The target is a putative pterin-4-alpha-carbinolamine dehydratase from the Parcubacteria group.

Target sequence: MRKAEIVYTVAMAKHCIPCEISAASMLAKEISFRLPALPGWRAENNHHLIKDFKFSDFKSALEFVNKVGSLAEEEGHHPDIELAWGKVTIKLFTHSISGLSENDFLMAEFIEALANKN

Starting minibinder: MEELVTYKQKFDATQKEKPDYTEYRFISASGEDSITIYQDKEDPDLFAVAVRIGNDYRSYVMNESELRKNFKITYQ

In silico complex, binder last:
Amino acid sequence: MRKAEIVYTVAMAKHCIPCEISAASMLAKEISFRLPALPGWRAENNHHLIKDFKFSDFKSALEFVNKVGSLAEEEGHHPDIELAWGKVTIKLFTHSISGLSENDFLMAEFIEALANKN
Amino acid sequence: MEELVTYKQKFDATQKEKPDYTEYRFISASGEDSITIYQDKEDPDLFAVAVRIGNDYRSYVMNESELRKNFKITYQ
Repeated sequence: MRKAEIVYTVAMAKHCIPCEISAASMLAKEISFRLPALPGWRAENNHHLIKDFKFSDFKSALEFVNKVGSLAEEEGHHPDIELAWGKVTIKLFTHSISGLSENDFLMAEFIEALANKN
Repeated sequence: MEELVTYKQKFDATQKEKPDYTEYRFISASGEDSITIYQDKEDPDLFAVAVRIGNDYRSYVMNESELRKNFKITYQ
């Protein structure tokens, strides 16, 4: 295993921005290129980002749903959420363009951060 | 307005070849921080970069020039 030292400059604070009504949805190539950075997420029909999150019980799943809900209200971008015993399914897309936008990828990243805190 | 922050850190580095991209992964000794760089095989000037710092996680799309400007990697 090699060792490396990295000096890196990045922006960690980002927020969702309202999507323009005339904006086009992301094309399949851009989606497939971005998707490796979101482990465990998949794109269905190039229209939805989707991931299943597993929990030990219903209470833990519900707590996660409430955290995702608060995040969605803060960002103004709302996923479809399915809650079941020990499982939460998150689906993201941008309704106004019937497809995927930058906001969907940002929300997936934010949701990953929430899941890692638990 | 986005604020840029500069970090300096040591990592263990690995590399994996996948059908559509090459994965360069850098993981801190604690496992709490990581940088993963995905280079597209169809367009080698196209990179996706995922950065984790504790509980914070963000990704970026950039070309090689931007990657070299923002990520200075020294092996050893």

All structures and binding outcomes here are computed predictions, and none was measured in an experiment.

Q: How does Glu2Ser/Tyr57Phe affect the starting binder's recognition of the target?

A: Predicted recognition looks essentially the same, so the starting binder remains the parent sequence, the best design so far. In strand 5, Phe57 still rests against target Glu109 but lacks the hydroxyl that bonded to the backbone of target Ala37. Loop residue 2 trades contact with target Ala11 for a hydrogen bond to the backbone of target Ala13. The effects may be small or may cancel.

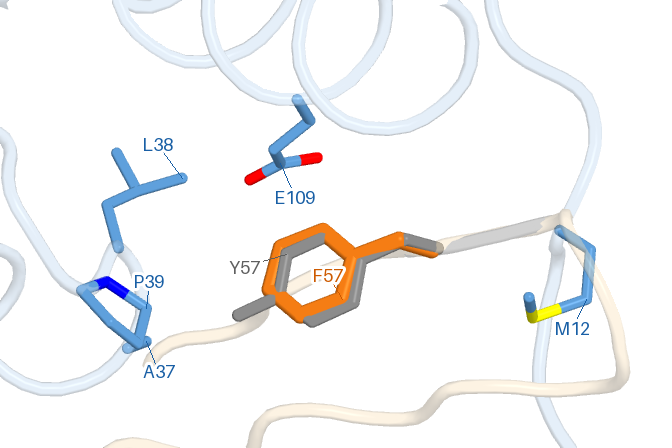
Tyr57Phe is shown near target Ala37 and Glu109, with the old side chain gray, the new one orange and target residues blue. Each close-up shows one of several predicted models, with close polar atoms joined by dashes; the description keeps to bonds found in a majority of the models.

Q: Is Asp12Asn/Ser59Thr a help, a hindrance or neither for binding?

A: A predicted help, and both replacements are carried forward. Thr59 in strand 5 keeps serine's hydrogen bonds to target Glu109, adds packing against target Ala37 and Glu109, and bonds through its backbone to target Lys14. In strand 1, Asn12 turns a salt bridge with target Lys3 into a hydrogen bond. Threonine's extra methyl group may fill a small gap, though this step cannot apportion the credit.

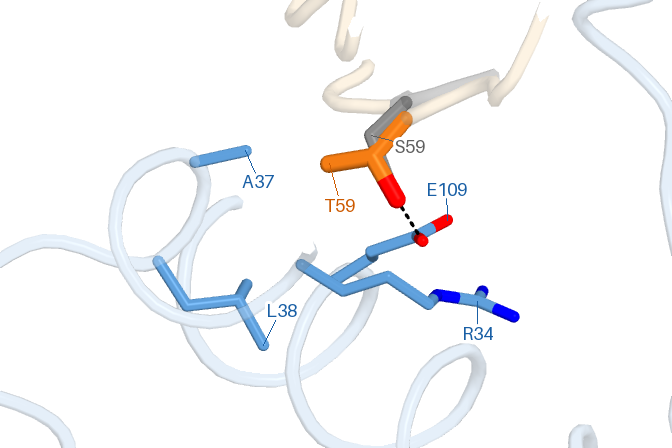
Ser59Thr is shown with target Arg34, Ala37, Leu38 and Glu109.

Q: Where does Asn55Asp/Thr59Tyr land relative to the parent sequence?

A: Far below it in predicted binding. In the parent sequence, loop residue Asn55 touches target Lys117, and Thr59 fits against target Ala37 and Glu109. The variant cannot be placed reliably on the target, so its contacts are unknown. Tyrosine's ring may be too large for the space threonine occupies.

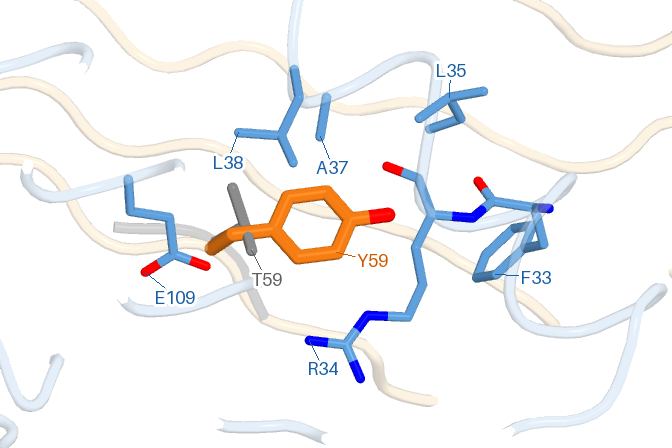
Thr59Tyr is overlaid on the parent's pose near target Arg34, Ala37 and Glu109.

Q: Is Tyr7Trp/Ala13Val/Arg52Ile/Tyr60Ile better, worse or the same as the parent sequence?

A: Worse, as computed. Ile60 in strand 5 loses tyrosine's packing against target Val10, Ala11 and Lys14, along with its hydrogen bond to the Ala11 backbone. In strand 1, Trp7 holds target Tyr8 but lets go of Val10 and Met12, while Val13 gains contact with target Lys3 and Ala4. Ile52 gives up only a glancing touch on target Asn116. Thinner coverage around target Val10 plausibly explains the decline.

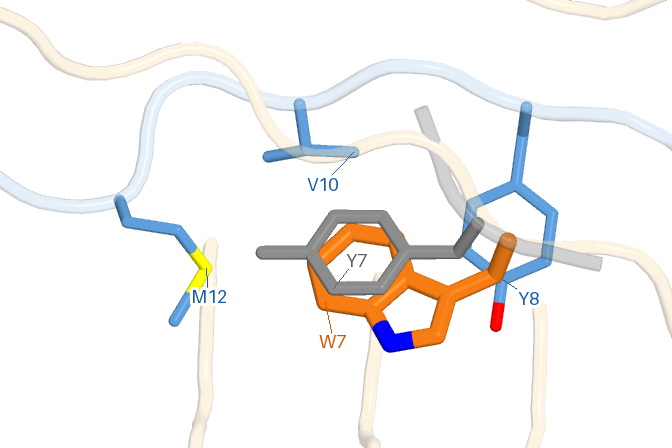
Tyr7Trp is shown with target Tyr8, Val10 and Met12.

Q: What does Val5Ile/Tyr21Gln/Glu42Ala/Gln76Met do to recognition of the target?

A: Modelled recognition is about unchanged, and the parent sequence stays. Ile5 and Met76 keep their backbone hydrogen bonds to target Val10 and Lys3 respectively, bonds that need no particular side chain. Gln21 still meets target Pro36, and Ala42 sheds only a faint contact with target Lys29. Methionine's added packing against target Ala4 and Glu5 brings no evident net benefit.

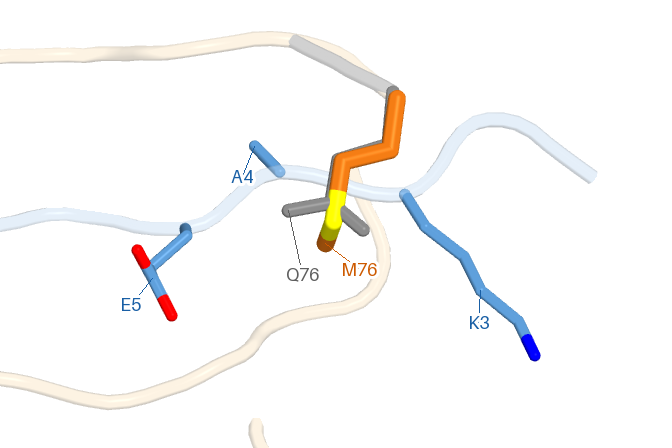
Gln76Met is shown with target Lys3, Ala4 and Glu5.

Q: What is the verdict on Arg52Tyr/Ile73Val: help, hindrance or neither?

A: Neither, really, according to the prediction, and the pair is not kept. Position 52 in strand 4 only grazes target Asn116 with either side chain. Val73 in strand 6 still reaches target Ile6, suggesting that a slightly smaller hydrophobic residue suffices there.

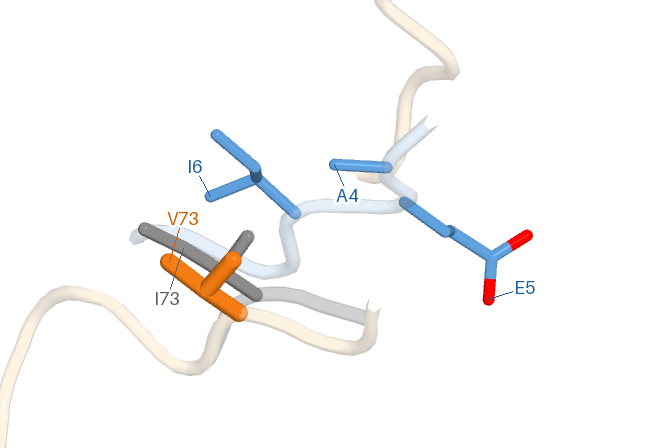
Ile73Val is shown with target Ala4, Glu5 and Ile6.

Q: Where does Lys8Val/Thr59Trp/Tyr60Phe/Phe71Met stand against the parent sequence?

A: Far below it, as predicted, with no trustworthy bound structure. In the parent sequence, Lys8 lies against target Glu5 and Val7, Phe71 covers target Tyr8 and Val10, and Tyr60 also meets that valine. A bulky ring at binder position 59, beside target Glu109, is again a suspect, but any of these replacements could contribute.

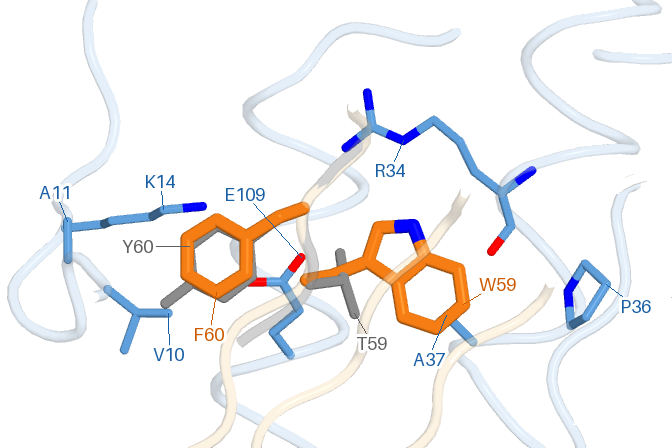
Thr59Trp/Tyr60Phe is overlaid on the parent's pose near target Val10, Ala11, Ala37 and Glu109.

Q: Does Asp56Gly/Tyr60Phe bind better, worse or the same as the parent sequence?

A: Far better, by prediction, and it becomes the parent sequence. Phe60 stays on target Val10 but loses the hydrogen bond to the backbone of target Ala11. Binder Arg58 now bonds there, leaving the backbone of target Met12. Gly56 only brushes target Met12 and Ala113, while binder Tyr57 gains packing against Ala113. Removing a charge and a hydroxyl may let strand 5 settle against these nonpolar residues, although neither replacement is tested alone.

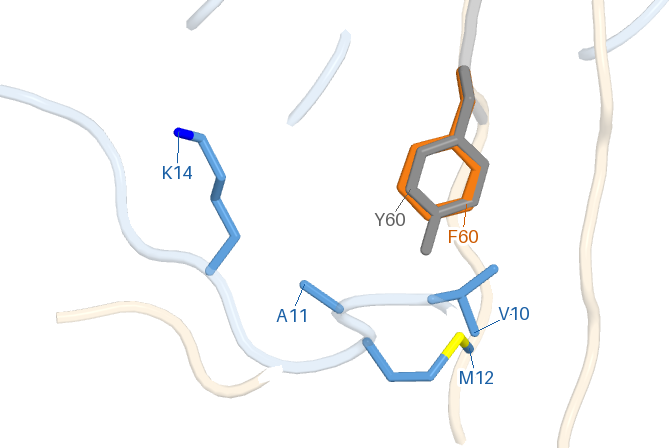
Tyr60Phe is shown with target Val10, Ala11, Met12 and Lys14.

Q: How does recognition respond to Lys10Glu/Asp40Ser/Ala48Asn/Tyr57Phe?

A: Predicted recognition improves, and all four replacements join the parent sequence. Phe57 keeps its packing against target Glu109, Glu112 and Ala113 without the hydrogen bond to target Ala37. Ser40 and Asn48 touch target Phe33, as their predecessors did, and Glu10 has a looser contact with target Glu5 than lysine had. Binder Glu42 gains a salt bridge to target Lys29, which may help, but the contacts do not clearly explain the gain.

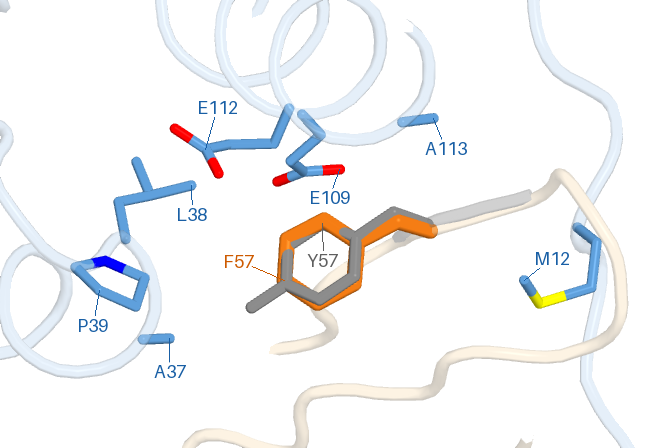
Tyr57Phe is shown with target Ala37, Glu109, Glu112 and Ala113.

Q: Does Glu3Phe/Phe11Leu/Glu42Tyr/Ile73Arg help binding, hinder it or do neither?

A: It is a large predicted hindrance. Leu11 in strand 1 still touches target Ile6 but loses Tyr8 and the backbone bond to target Ala4. Arg73 abandons target Ile6, and Tyr42 cannot form the salt bridge to target Lys29. Phe3 gains a backbone bond to target Val10 as binder Val5 loses its own. Poorer hydrophobic cover of the target's N-terminal strand probably matters.

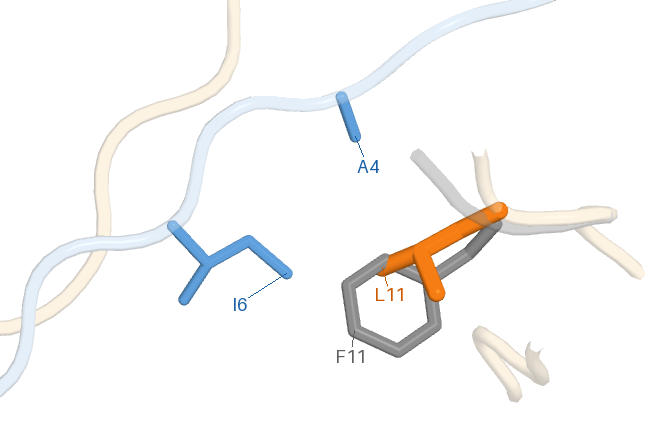
Phe11Leu is shown near target Ala4 and Ile6, with the old binder overlaid on the new pose.

Q: Where does Lys8Val/Glu32Gln/Val51Asp/Thr59Arg land relative to the parent sequence?

A: Far below it in computed binding. Arg59 makes salt bridges to target Glu102 and Glu109 and packs more widely, but approaches the positive charge of target Arg34. Asp51 in strand 4 loses valine's contact with target Met12, as does binder Ile53. Val8 keeps lysine's contacts, and residue 32 stays off the interface. Repulsion, or a carboxylate in a hydrophobic spot, may outweigh the new contacts.

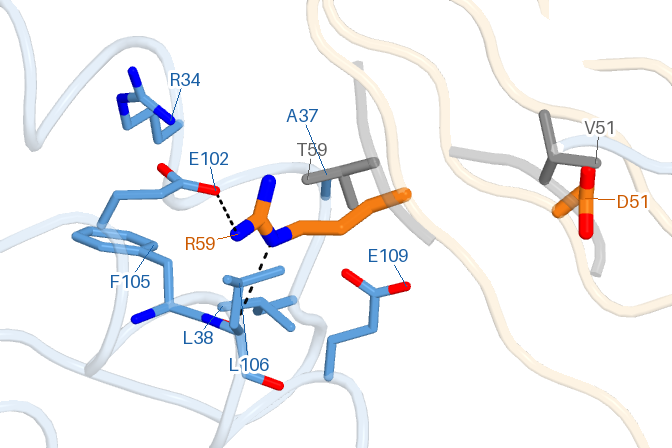
Val51Asp/Thr59Arg is shown with target Arg34, Glu102, Phe105 and Glu109.

Q: Is Gln9Arg/Glu10Leu/Leu46Phe/Phe57Tyr better, worse or the same for binding?

A: Worse, as modelled. Tyr57 regains the hydrogen bond to the backbone of target Ala37 but loses target Glu112 and Ala113. Arg9 adds contact with target Tyr8, Leu10 meets target Lys3 and Glu5, and Phe46 stays on target Phe33. The lost helix packing may count, but tyrosine made those contacts in an earlier parent sequence, so the cause is uncertain.

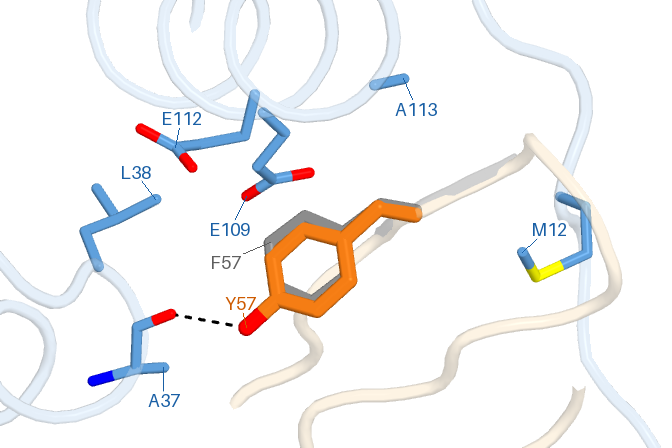
Phe57Tyr is shown with target Ala37, Glu109, Glu112 and Ala113.

Q: What effect does Leu4Ser/Phe71Ser have on recognition?

A: Predicted recognition suffers greatly. Loop residue Leu4 covers target Thr9, Val10 and Ala11, and Phe71 in strand 6 covers target Tyr8 and Val10, whereas the serines hardly reach the target. Binder Tyr7 also loses target Val10, and binder Phe11 loses target Tyr8. Small polar side chains seem unable to hold this hydrophobic cluster together.

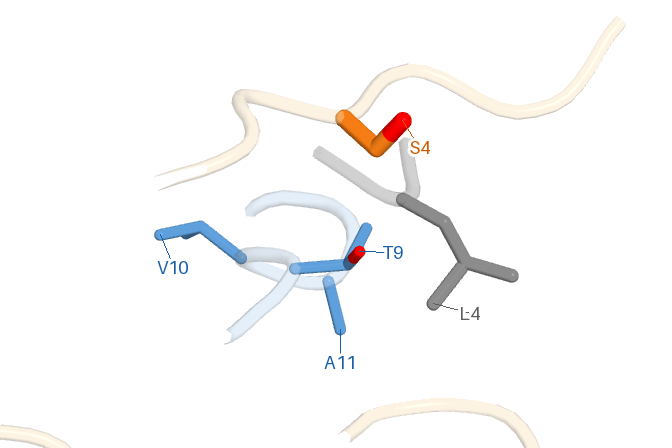
Leu4Ser is shown with target Thr9, Val10 and Ala11.

Q: Is Glu2Lys/Gln9Glu/Thr59Arg/Phe71Trp a help, a hindrance or neither?

A: A severe hindrance in the prediction, which yields no dependable complex. In the parent sequence, Glu2 forms a salt bridge with target Lys14, so lysine could turn attraction into repulsion. Gln9 pairs with target Ile6 through its backbone, which glutamate could also do. Arg59 and Trp71 may crowd their sites at target Glu109 and Tyr8.

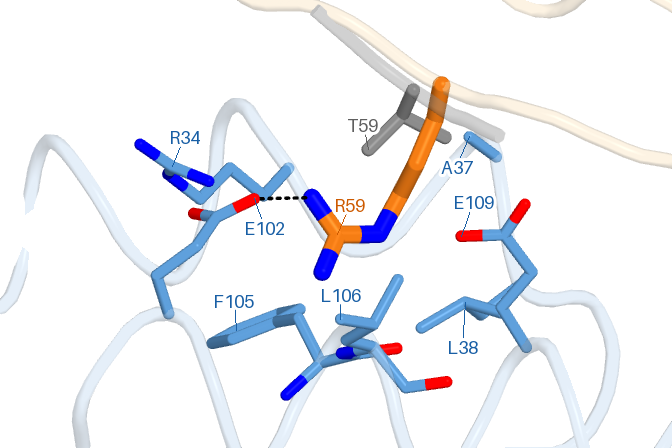
Thr59Arg is shown with target Arg34, Ala37, Glu102 and Glu109.

Q: Where does Phe11Lys/Glu32Leu sit relative to the parent sequence?

A: Below it, by prediction. Lys11 preserves the backbone bond to target Ala4 and contact with Ile6, but loses target Tyr8. Loop residue 32 has no lasting target contact before or after, so the missing ring is the likelier cause. Leucine at position 11 also failed to reach that tyrosine.

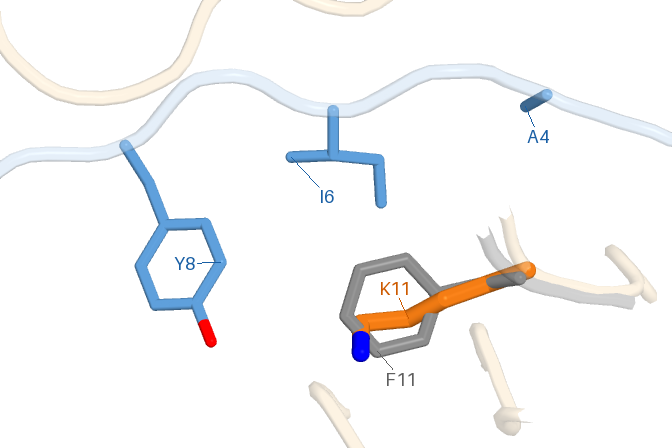
Phe11Lys is shown with target Ala4, Ile6 and Tyr8.

Q: Is Leu46Asn/Phe47Glu better, worse or the same as the parent sequence?

A: Far worse, as computed, and no reliable binding arrangement emerges. In the parent sequence's strand 4, Leu46 lies against target Phe33, which Phe47 only skims. Polar replacements may spoil that hydrophobic contact or destabilise the binder's own fold.

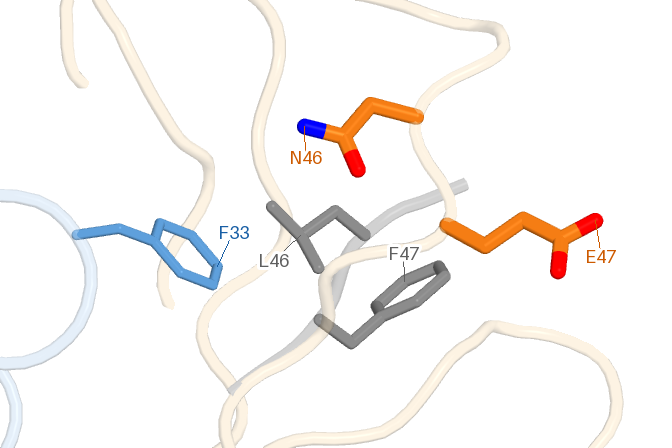
Leu46Asn/Phe47Glu is overlaid on the parent's pose beside target Phe33.

The best design overall carries Lys10Glu/Asp12Asn/Asp40Ser/Ala48Asn/Asp56Gly/Tyr57Phe/Ser59Thr/Tyr60Phe. It is predicted to bind far better than the starting binder, with a confidently modelled interface.

Its sequence: MEELVTYKQEFNATQKEKPDYTEYRFISASGEDSITIYQSKEDPDLFNVAVRIGNGFRTFVMNESELRKNFKITYQ

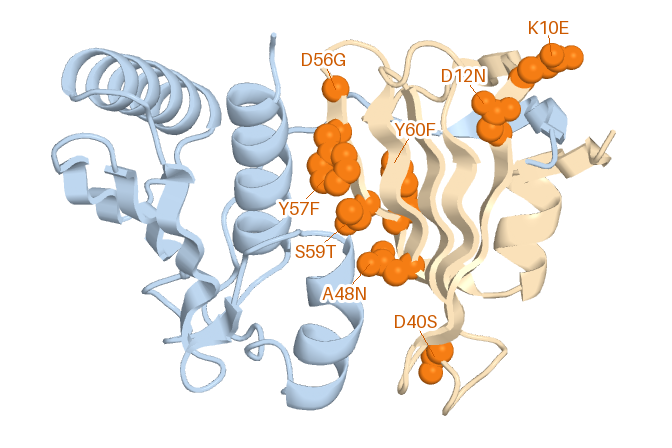
The whole final complex is shown with the target pale blue, the binder pale orange and side chains that differ from the start as orange spheres.

The predictions favor a binder whose strands 1 and 6 pair, backbone to backbone, with the target's N-terminal strand. Hydrophobic side chains cover that stretch: binder Phe11 and Ile73 on target Ile6, and binder Leu4, Tyr7, Phe60 and Phe71 around target Tyr8 and Val10. Binder Val51 on target Met12 and binder Leu46 on target Phe33 extend the nonpolar contact.

In strand 5, the favored combination is Gly56, phenylalanines at 57 and 60, and Arg58 and a compact Thr59 bonding to target Glu109. Because replacements come in groups, these individual preferences remain inferences. The predictions argue against large side chains at binder position 59, losing the rings at 11, 60 or 71, and polar or charged residues at 4, 46, 47, 51 or 73.